The surface that this binder covered on CbiX, a cobalamin (vitamin B12) biosynthesis protein from Pseudomonadota, was a largely hydrophobic stretch of helices and loops, edged with histidines, charged side chains and exposed backbone. The binder was a helical minibinder of 65 residues. All structures and binding outcomes described here were predicted by computation, and none was measured.

Target sequence: MSSTQKKAVVLFGHGARDPQWAEPMKRLQSILIGQLPNVQVELAFLELMAPSLPDTVDCMAQGGVTHIQVVPIFFGRGGHLKNDFPVIMAELKARHPGLNIEATSAVGQWDAVWQAIANEIVQQV

Starting binder sequence: MDEIDEAIEELEEAIKTSSGGLALILEFMLMELKAEKDSGDPEDRKELLKMVKKVLKALRKAKKQ

Co-folded model of the target and the binder:
């Protein structure tokens, strides 16, 4: 099989009417770029802001990316994660059959994230 | 006034008094809560608000120590 890989991470958030509210995603992007110099790190949004997840993936595939890890930056457990996201992922996999597209669970479901919150709370006591 | 507006204000204040990874995490929560307020499904908004209020309550209790 192919031994050549061009990897990317997509930080996927809801989007907001005020683009300034995407600043924490840009800060995380900057941190990851510094720690993963051979990995392309992009932002994508569900709505209200460009680029969308499909547009981001399409663009990266045209640029030769072969492996994409989508990281959903969500703390809610509502319809976005249960209904919309799986459909979007399925459509992207069908549209790009040679592309390895995977997703983590949403960051709000990570034990490590909740442990970081707890650790900071303890330090303030 | 509005319960969600009160939570947004408290979250903004918590960010100002927080550092490092906690501040970033709280900023992500704030971004999502604001998005759900303006265009989100009422049930998704309600669920997110409950989670945010639990975190804010824990932070308030920690500051009382």
């Amino acid at each position: 099989m192919s031994s050549t890989q061009k990897k990317a991470v997509v930080l996927f958030g809801h989007g907001a009417r005020d683009p300034q509210w995407a600043e924490p995603m840009k800060r995380l992007q900057s941190i990851l770029i510094g720690q993963l110099p051979n990995v392309q790190v992009e932002l994508a949004f569900l709505e209200l802001m460009a680029p969308s997840l499909p547009d981001t993936v399409d663009c990266m595939a045209q640029g030769g990316v072969t492996h994409i890890q989508v990281v959903p930056i969500f703390f809610g457990r509502g319809g976005h994660l249960k209904n919309d996201f799986p459909v979007i992922m399925a459509e992207l996999k069908a549209r790009h059959p040679g592309l390895n597209i995977e997703a983590t669970s949403a960051v709000g479901q990570w034990d490590a994230v909740w442990q970081a919150i707890a650790n900071e709370i303890v330090q303030q006591v | 006034m509005d319960e969600i507006d009160e939570a947004i204000e408290e979250l903004e204040e918590a960010i100002k008094t927080s550092s490092g990874g906690l501040a970033l995490i709280l900023e992500f929560m704030l971004m999502e809560l604001k998005a759900e307020k303006d265009s989100g499904d009422p049930e998704d908004r309600k669920e997110l608000l409950k989670m945010v209020k639990k975190v804010l309550k824990a932070l308030r209790k920690a500051k009382k120590q």

The binder's second helix lay across target P24, M25, F75 and I117, while its third ran past target F75, W114 and I121. Each variant was made from the best design so far, initially the starting sequence, and compared with it.

The first variant combined M29->A, E32->T and A62->M. Binder M29 had rested on target F75, E32 had hydrogen-bonded to the backbone of target F75 and G76, and A62 had grazed the target's last helix. The mutations made predicted binding far weaker. No reliable bound structure emerged, but shortening residues 29 and 32 plausibly withdrew both packing and hydrogen bonds from the same target loop.

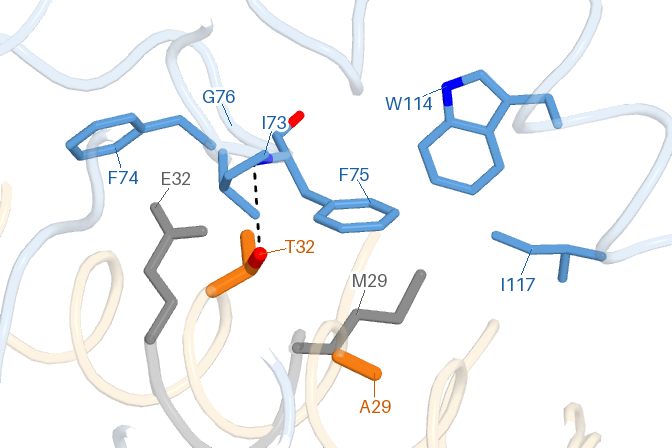
E32->T and M29->A beside target F75, G76 and W114, with old side chains gray, new ones orange and target residues blue. These views use one predicted model apiece and draw its polar contacts as dashes; only those that persist from model to model count as bonds in the text.

Next came S19->E, F28->R and E32->F. Binder S19 had no lasting partner, F28 had nestled among target P24, M25, L28 and I73, and E32 had held the loop backbone. This variant greatly underperformed the best design so far in the prediction. Its placement was uncertain; burying arginine among hydrophobic residues and removing the glutamate's hydrogen bonds could each have been costly.

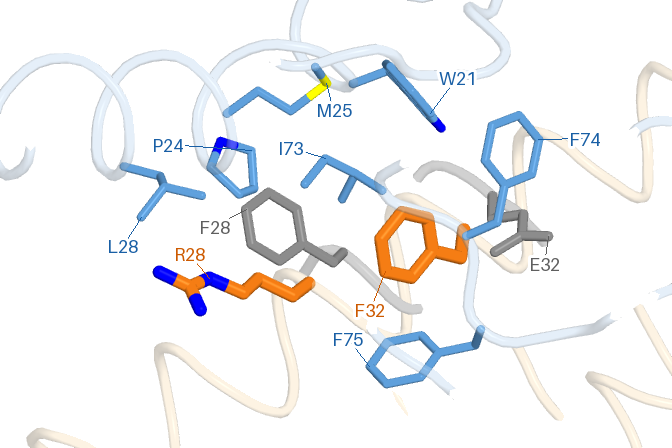
E32->F and F28->R among target P24, M25, I73 and F75.

E27->R, M29->E and E36->R replaced binder residues that had formed a salt bridge with target R27, packed against target F75 and hydrogen-bonded to target H80, respectively. In this variant, the binder's modelled hold was far weaker. With no dependable complex to inspect, the suspects included repulsion from target R27 and a new charge against the F75 ring.

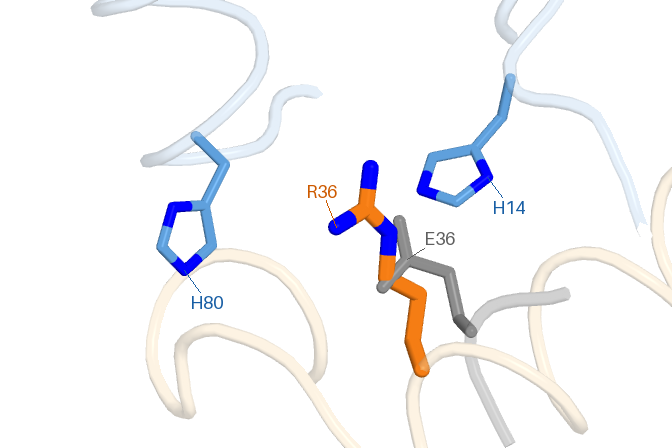
E36->R near target H14 and H80.

Another variant carried E36->K, S39->T and K63->R. Binder E36 had bonded to target H80, while S39 had brushed target H14 and L48, and K63 target Q124. The predicted outcome for engagement was essentially no change. Binder K36 leaned on target H14 and R63 hydrogen-bonded to target Q124, perhaps offsetting the lost bonds to target H80 and, from binder D44, to target G79.

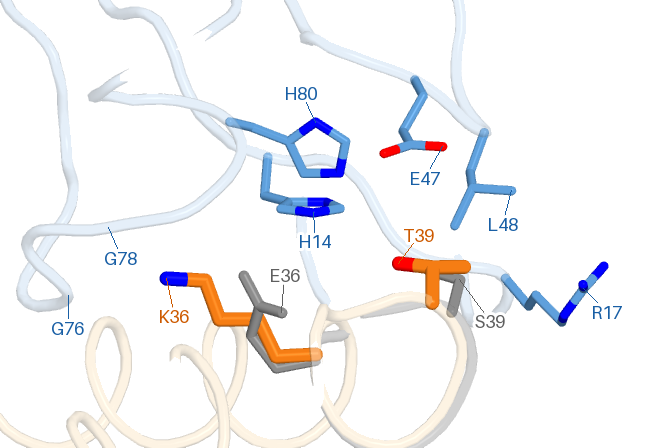
E36->K and S39->T near target H14, E47, L48 and H80.

E32->F, A62->Y and K63->L changed the binder glutamate at the target's F75 loop and two residues that had skimmed target Q124. Computed against the best design so far, the result was strongly negative for binding. The binder could not be placed with confidence. A phenylalanine side chain cannot replace glutamate's bonds to backbone amides, although the bulky tyrosine may also have interfered.

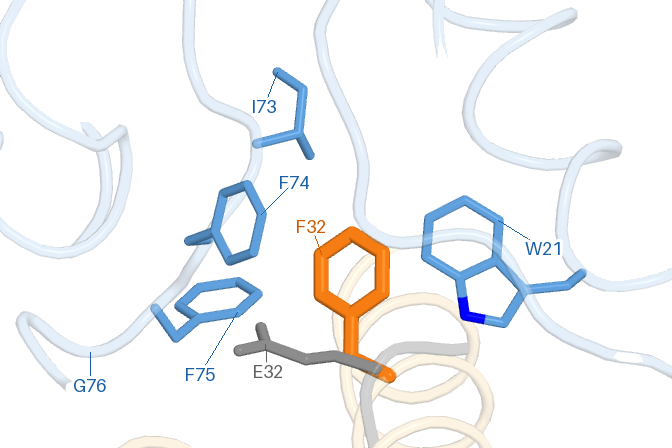
E32->F beside target F74, F75 and G76.

F28->Y, A35->T and D38->R altered binder residues that had touched the target's patch around M25 and I73, its H14 and its R17, respectively. These mutations made expected binding much weaker. No trustworthy arrangement was found, leaving a buried tyrosine hydroxyl or an arginine facing target R17 as possible causes.

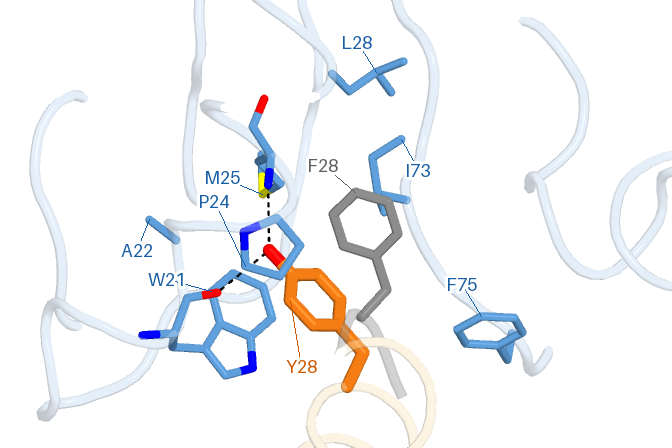
F28->Y among target P24, M25, L28 and I73.

The next set was L24->Y, M29->L and D38->M, at binder positions that had met target P24, F75 and R17, respectively. It fell far short of the best design so far in predicted binding. There was no settled structure to explain why. Even the conservative change at 29 may have mattered, since branched leucine cannot follow the same path as flexible methionine.

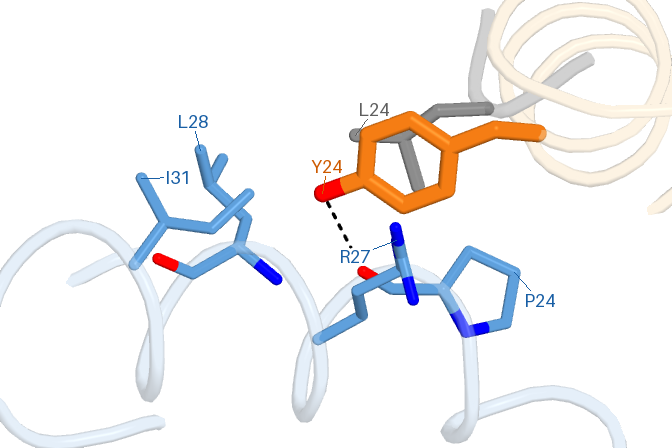
L24->Y near target P24, R27, L28 and I31.

M1->P, F28->L and L48->M changed the binder's free first residue, its ring in the target's M25 patch and a leucine against target F75. The binder's predicted hold was about the same. Binder L28 touched target F75 in place of target L28 and kept the rest of the patch, while M48 still met target F75. Position 28 apparently did not need an aromatic ring.

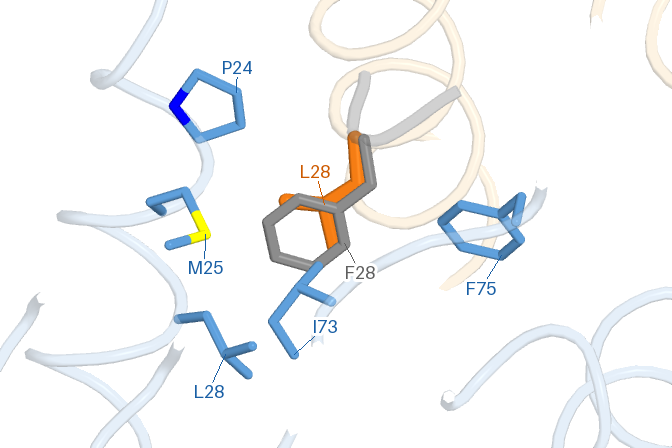
F28->L among target P24, M25, L28, I73 and F75.

Still on the starting design, E27->S, F28->L and A35->Y were tried together. Binder E27 had paired with target R27, F28 had occupied the hydrophobic patch, and A35 had touched target H14. The outcome for modelled engagement was an improvement, and all three mutations were carried forward.

Binder Y35 spread across target H14, E47 and L48 and hydrogen-bonded to that glutamate. Binder S27 hydrogen-bonded to target R27, and binder L28 packed as in the previous variant, though E36 lost its bond to target H80. Tyrosine, offering a broad ring and a polar tip where alanine had only a methyl group, was a likely contributor, but it was not tested alone.

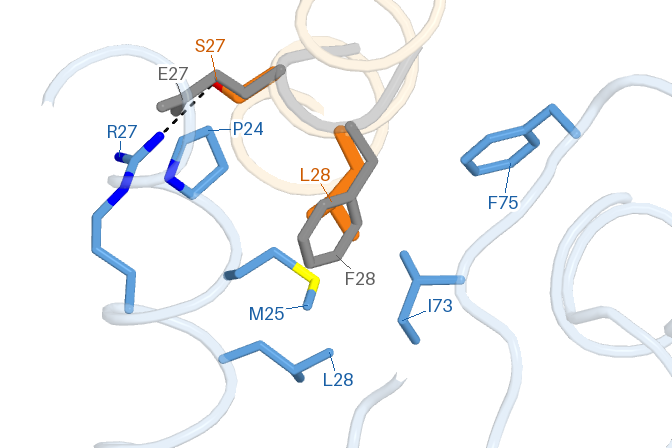
F28->L and E27->S beside target P24, M25, R27 and F75.

S19->N, L22->R and M29->V followed. Binder S19 had grazed target E120, L22 had lain against target I117 and E120, and M29 had spanned target F75 and W114. The computed effect on binding was sharply negative. No convincing complex formed in the model. Charge beside target I117, or a valine too short to span the two rings, could have been responsible.

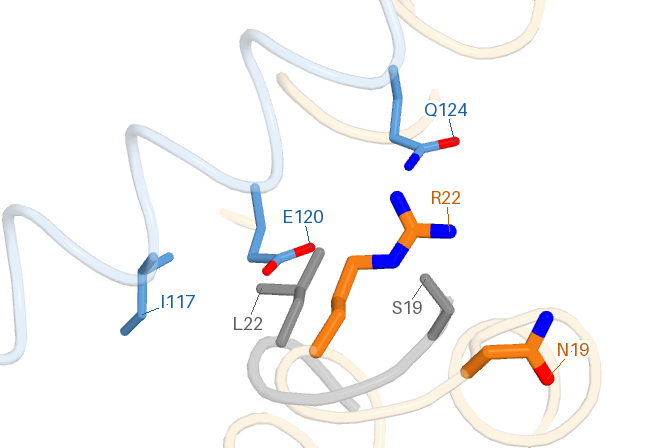
L22->R and S19->N near target I117, E120 and Q124.

S19->R, L22->Y and L48->I revisited the two binder positions near target E120, along with the leucine on target F75. They made predicted binding little different. Binder Y22 kept leucine's partners, R19 found no consistent contact, and I48 only skimmed target F75 and G76. Position 22 seemed to accept a large uncharged side chain.

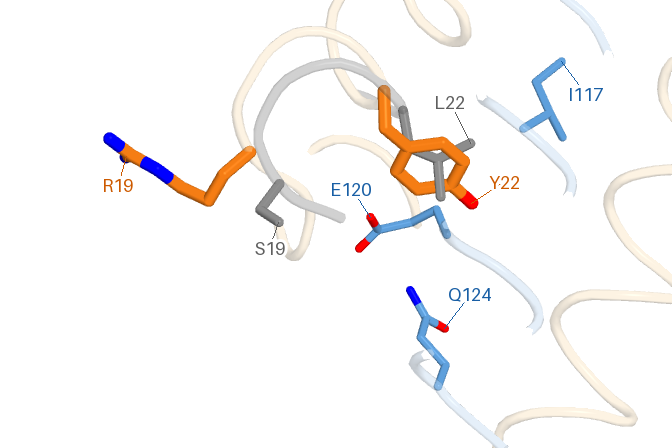
L22->Y and S19->R near target I117, E120 and Q124.

Y35->R, L48->M and M51->F replaced the binder tyrosine on target H14, E47 and L48, the leucine on target F75 and the methionine on target F75 and W114. This variant was predicted to underperform the best design so far by a wide margin. Binder R35 hydrogen-bonded to target H14 but abandoned target E47 and L48. Although binder M48 and F51 kept their partners, I25 and M29 lost target F75 and W114, respectively. Both the missing tyrosine and disturbed central packing may have counted.

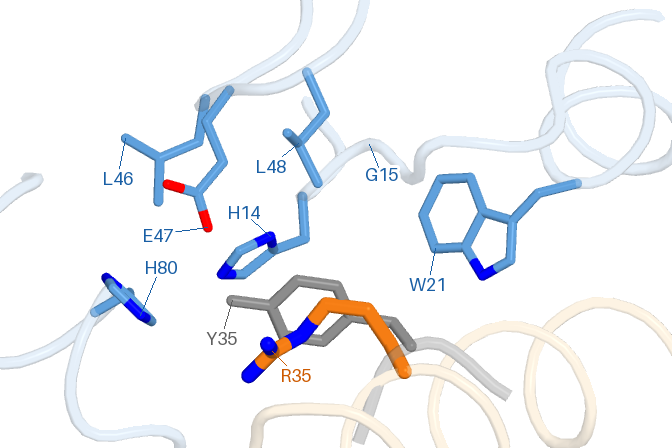
Y35->R beside target H14, E47 and L48.

In the variant with L22->K, E36->K and K63->H, the original binder leucine had covered target I117 and E120, while the other two residues had only brushed target H14 and Q124. The binder's computed hold was much weaker. Its K22 retained target E120 but lost I117, and the other positions remained marginal. Since E36->K had appeared in a neutral variant, the lysine at 22 was the likelier cause.

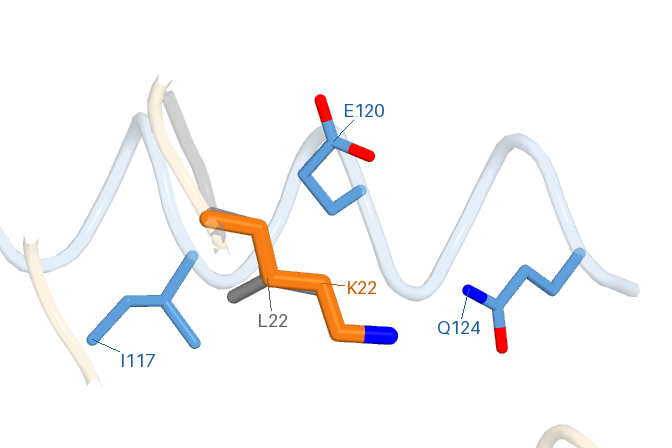
L22->K near target I117, E120 and Q124.

M1->P, L22->V and E36->F changed the binder's unengaged first residue, the same leucine on target I117 and E120, and the glutamate at the edge of target H14. The predicted outcome for engagement was a gain, and this variant became the best design so far.

Binder V22 sat on target A116 and E120, and F36 packed against target H14. Binder S19 now hydrogen-bonded to target E120 through both side chain and backbone, and A58 met target I121. The compact valine may have let this end settle closer, compensating for its lost contact with target I117, while phenylalanine offered histidine a flat surface. Their shares could not be separated.

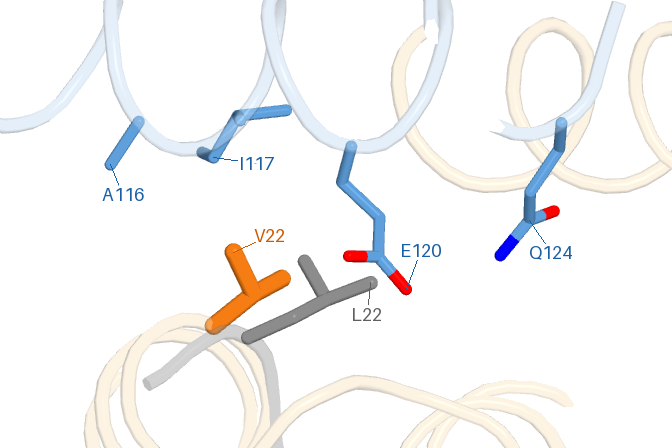
L22->V beside target A116, I117 and E120.

Next were K37->Y, M51->I and K63->R. Binder K37 had lacked a regular partner, M51 had touched target F75 and W114, and K63 had rested on target Q124. Computed against the best design so far, binding was roughly flat. Binder I51 kept only target W114, R63 loosened from target Q124, and Y37 stayed unengaged. Other binder residues probably covered target F75 well enough.

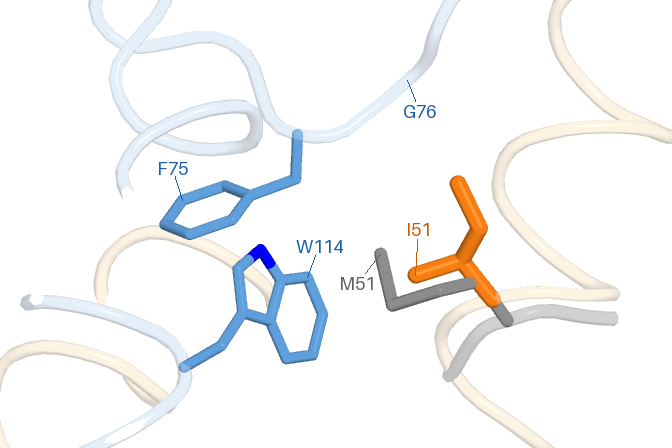
M51->I beside target F75, G76 and W114.

L28->I, F36->Q and E47->S came together. Binder L28 had contacted target P24, M25, I73 and F75, F36 had lain on target H14, and binder E47 had grazed target R77 and G78. The mutations made modelled binding far weaker. Binder I28 lost target P24 and M25, Q36 scarcely reached target H14, and S47 had no stable partner. Isoleucine branches closer to the backbone than leucine, which probably left part of the hydrophobic patch unfilled.

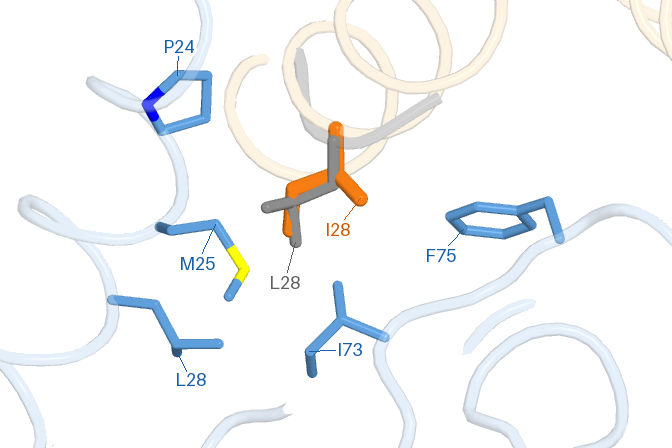
L28->I among target P24, M25, I73 and F75.

Another variant combined I25->F, E32->L and K63->Q. Binder I25 had fitted among target F75, V113 and I117, E32 had hydrogen-bonded to target H14 and the loop backbone, and K63 had met target Q124. In the prediction, it trailed the best design so far by a long way. As with every replacement of binder E32, no reliable placement remained, suggesting that its hydrogen bonds anchored the binder. Crowding by the new ring at 25 was also possible.

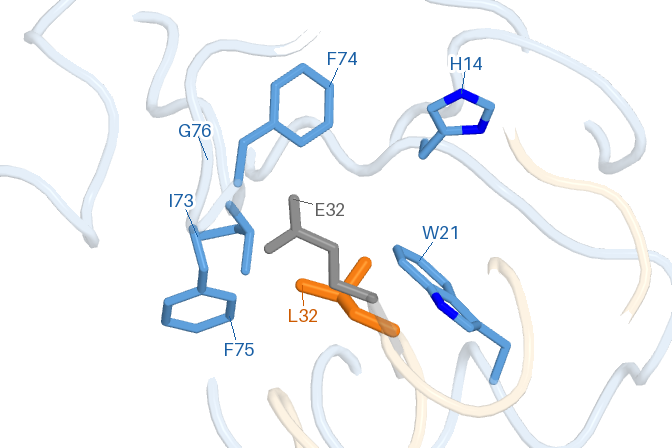
E32->L beside target H14, F74, F75 and G76.

With V22->R, D38->L and A62->S, the binder exchanged a valine on target A116 and E120, an aspartate by now out of contact, and an alanine on target I121 and Q124. Its expected hold was far weaker. Binder R22 formed a salt bridge with target E120, but S19 lost its bonds to that residue, S62 lost target I121, and I25 lost target F75. The new charge pair apparently could not repay those losses.

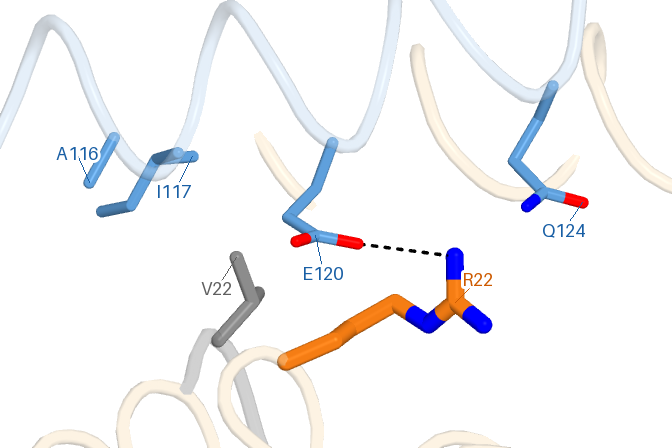
V22->R near target A116, I117 and E120.

F36->M, A58->G and K63->R changed binder residues that had packed against target H14, I121 and Q124, respectively. The outcome for predicted engagement was no real change, and the mutations were not kept. All three contacts became glancing, while binder E32 gained packing on target F75 and D38 on target W21. Either these gains compensated or the weakened contacts had contributed little.

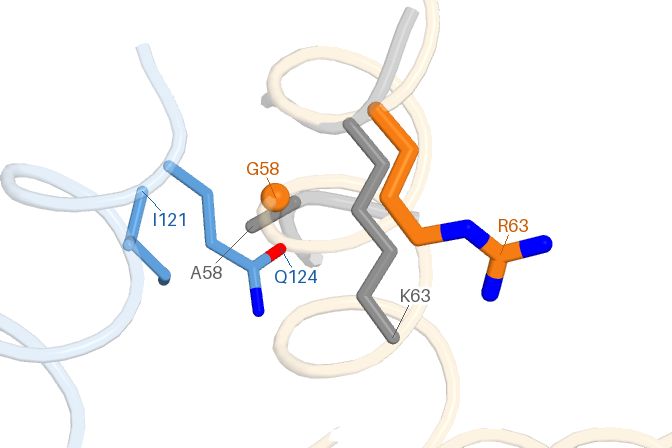
K63->R and A58->G near target I121 and Q124.

The best design overall carried M1->P, L22->V, E27->S, F28->L, A35->Y and E36->F. It was predicted to bind far better than the starting design, with a confidently modelled interface.

Final binder sequence: PDEIDEAIEELEEAIKTSSGGVALILSLMLMELKYFKDSGDPEDRKELLKMVKKVLKALRKAKKQ

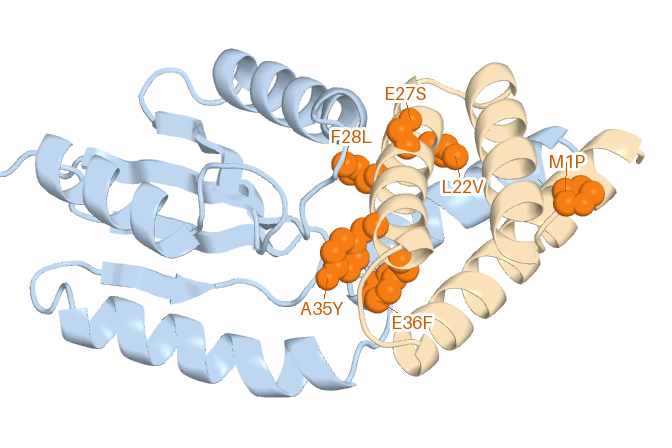
The final complex, with the target pale blue, the binder pale orange and side chains that differ from the start as orange spheres.

Taken together, the predictions favored a hydrophobic binder face with well-placed polar anchors, although mutations always came in groups and each position's role remained an inference. Binder I25 and M29 covered the target around F75, W114 and I117, supported by hydrophobic residues at 48 and 51 that tolerated some variation. Leucine or phenylalanine at binder position 28 suited the target's M25 patch. Glutamate at 32 bonded to the backbone of target F75 and G76, and tyrosine at 35 reached target H14, E47 and L48. Position 22 favored an uncharged side chain, with valine accompanying hydrogen bonds from binder S19 to target E120.

Binder positions 36 and 63 were more permissive. The predictions disfavored variants that replaced binder M29 or E32, put lysine or arginine at 22, put arginine, tyrosine or isoleucine at 28, or exchanged Y35 for arginine. On this surface, they favored preserving close hydrophobic fit and existing hydrogen bonds over trading them for a new salt bridge.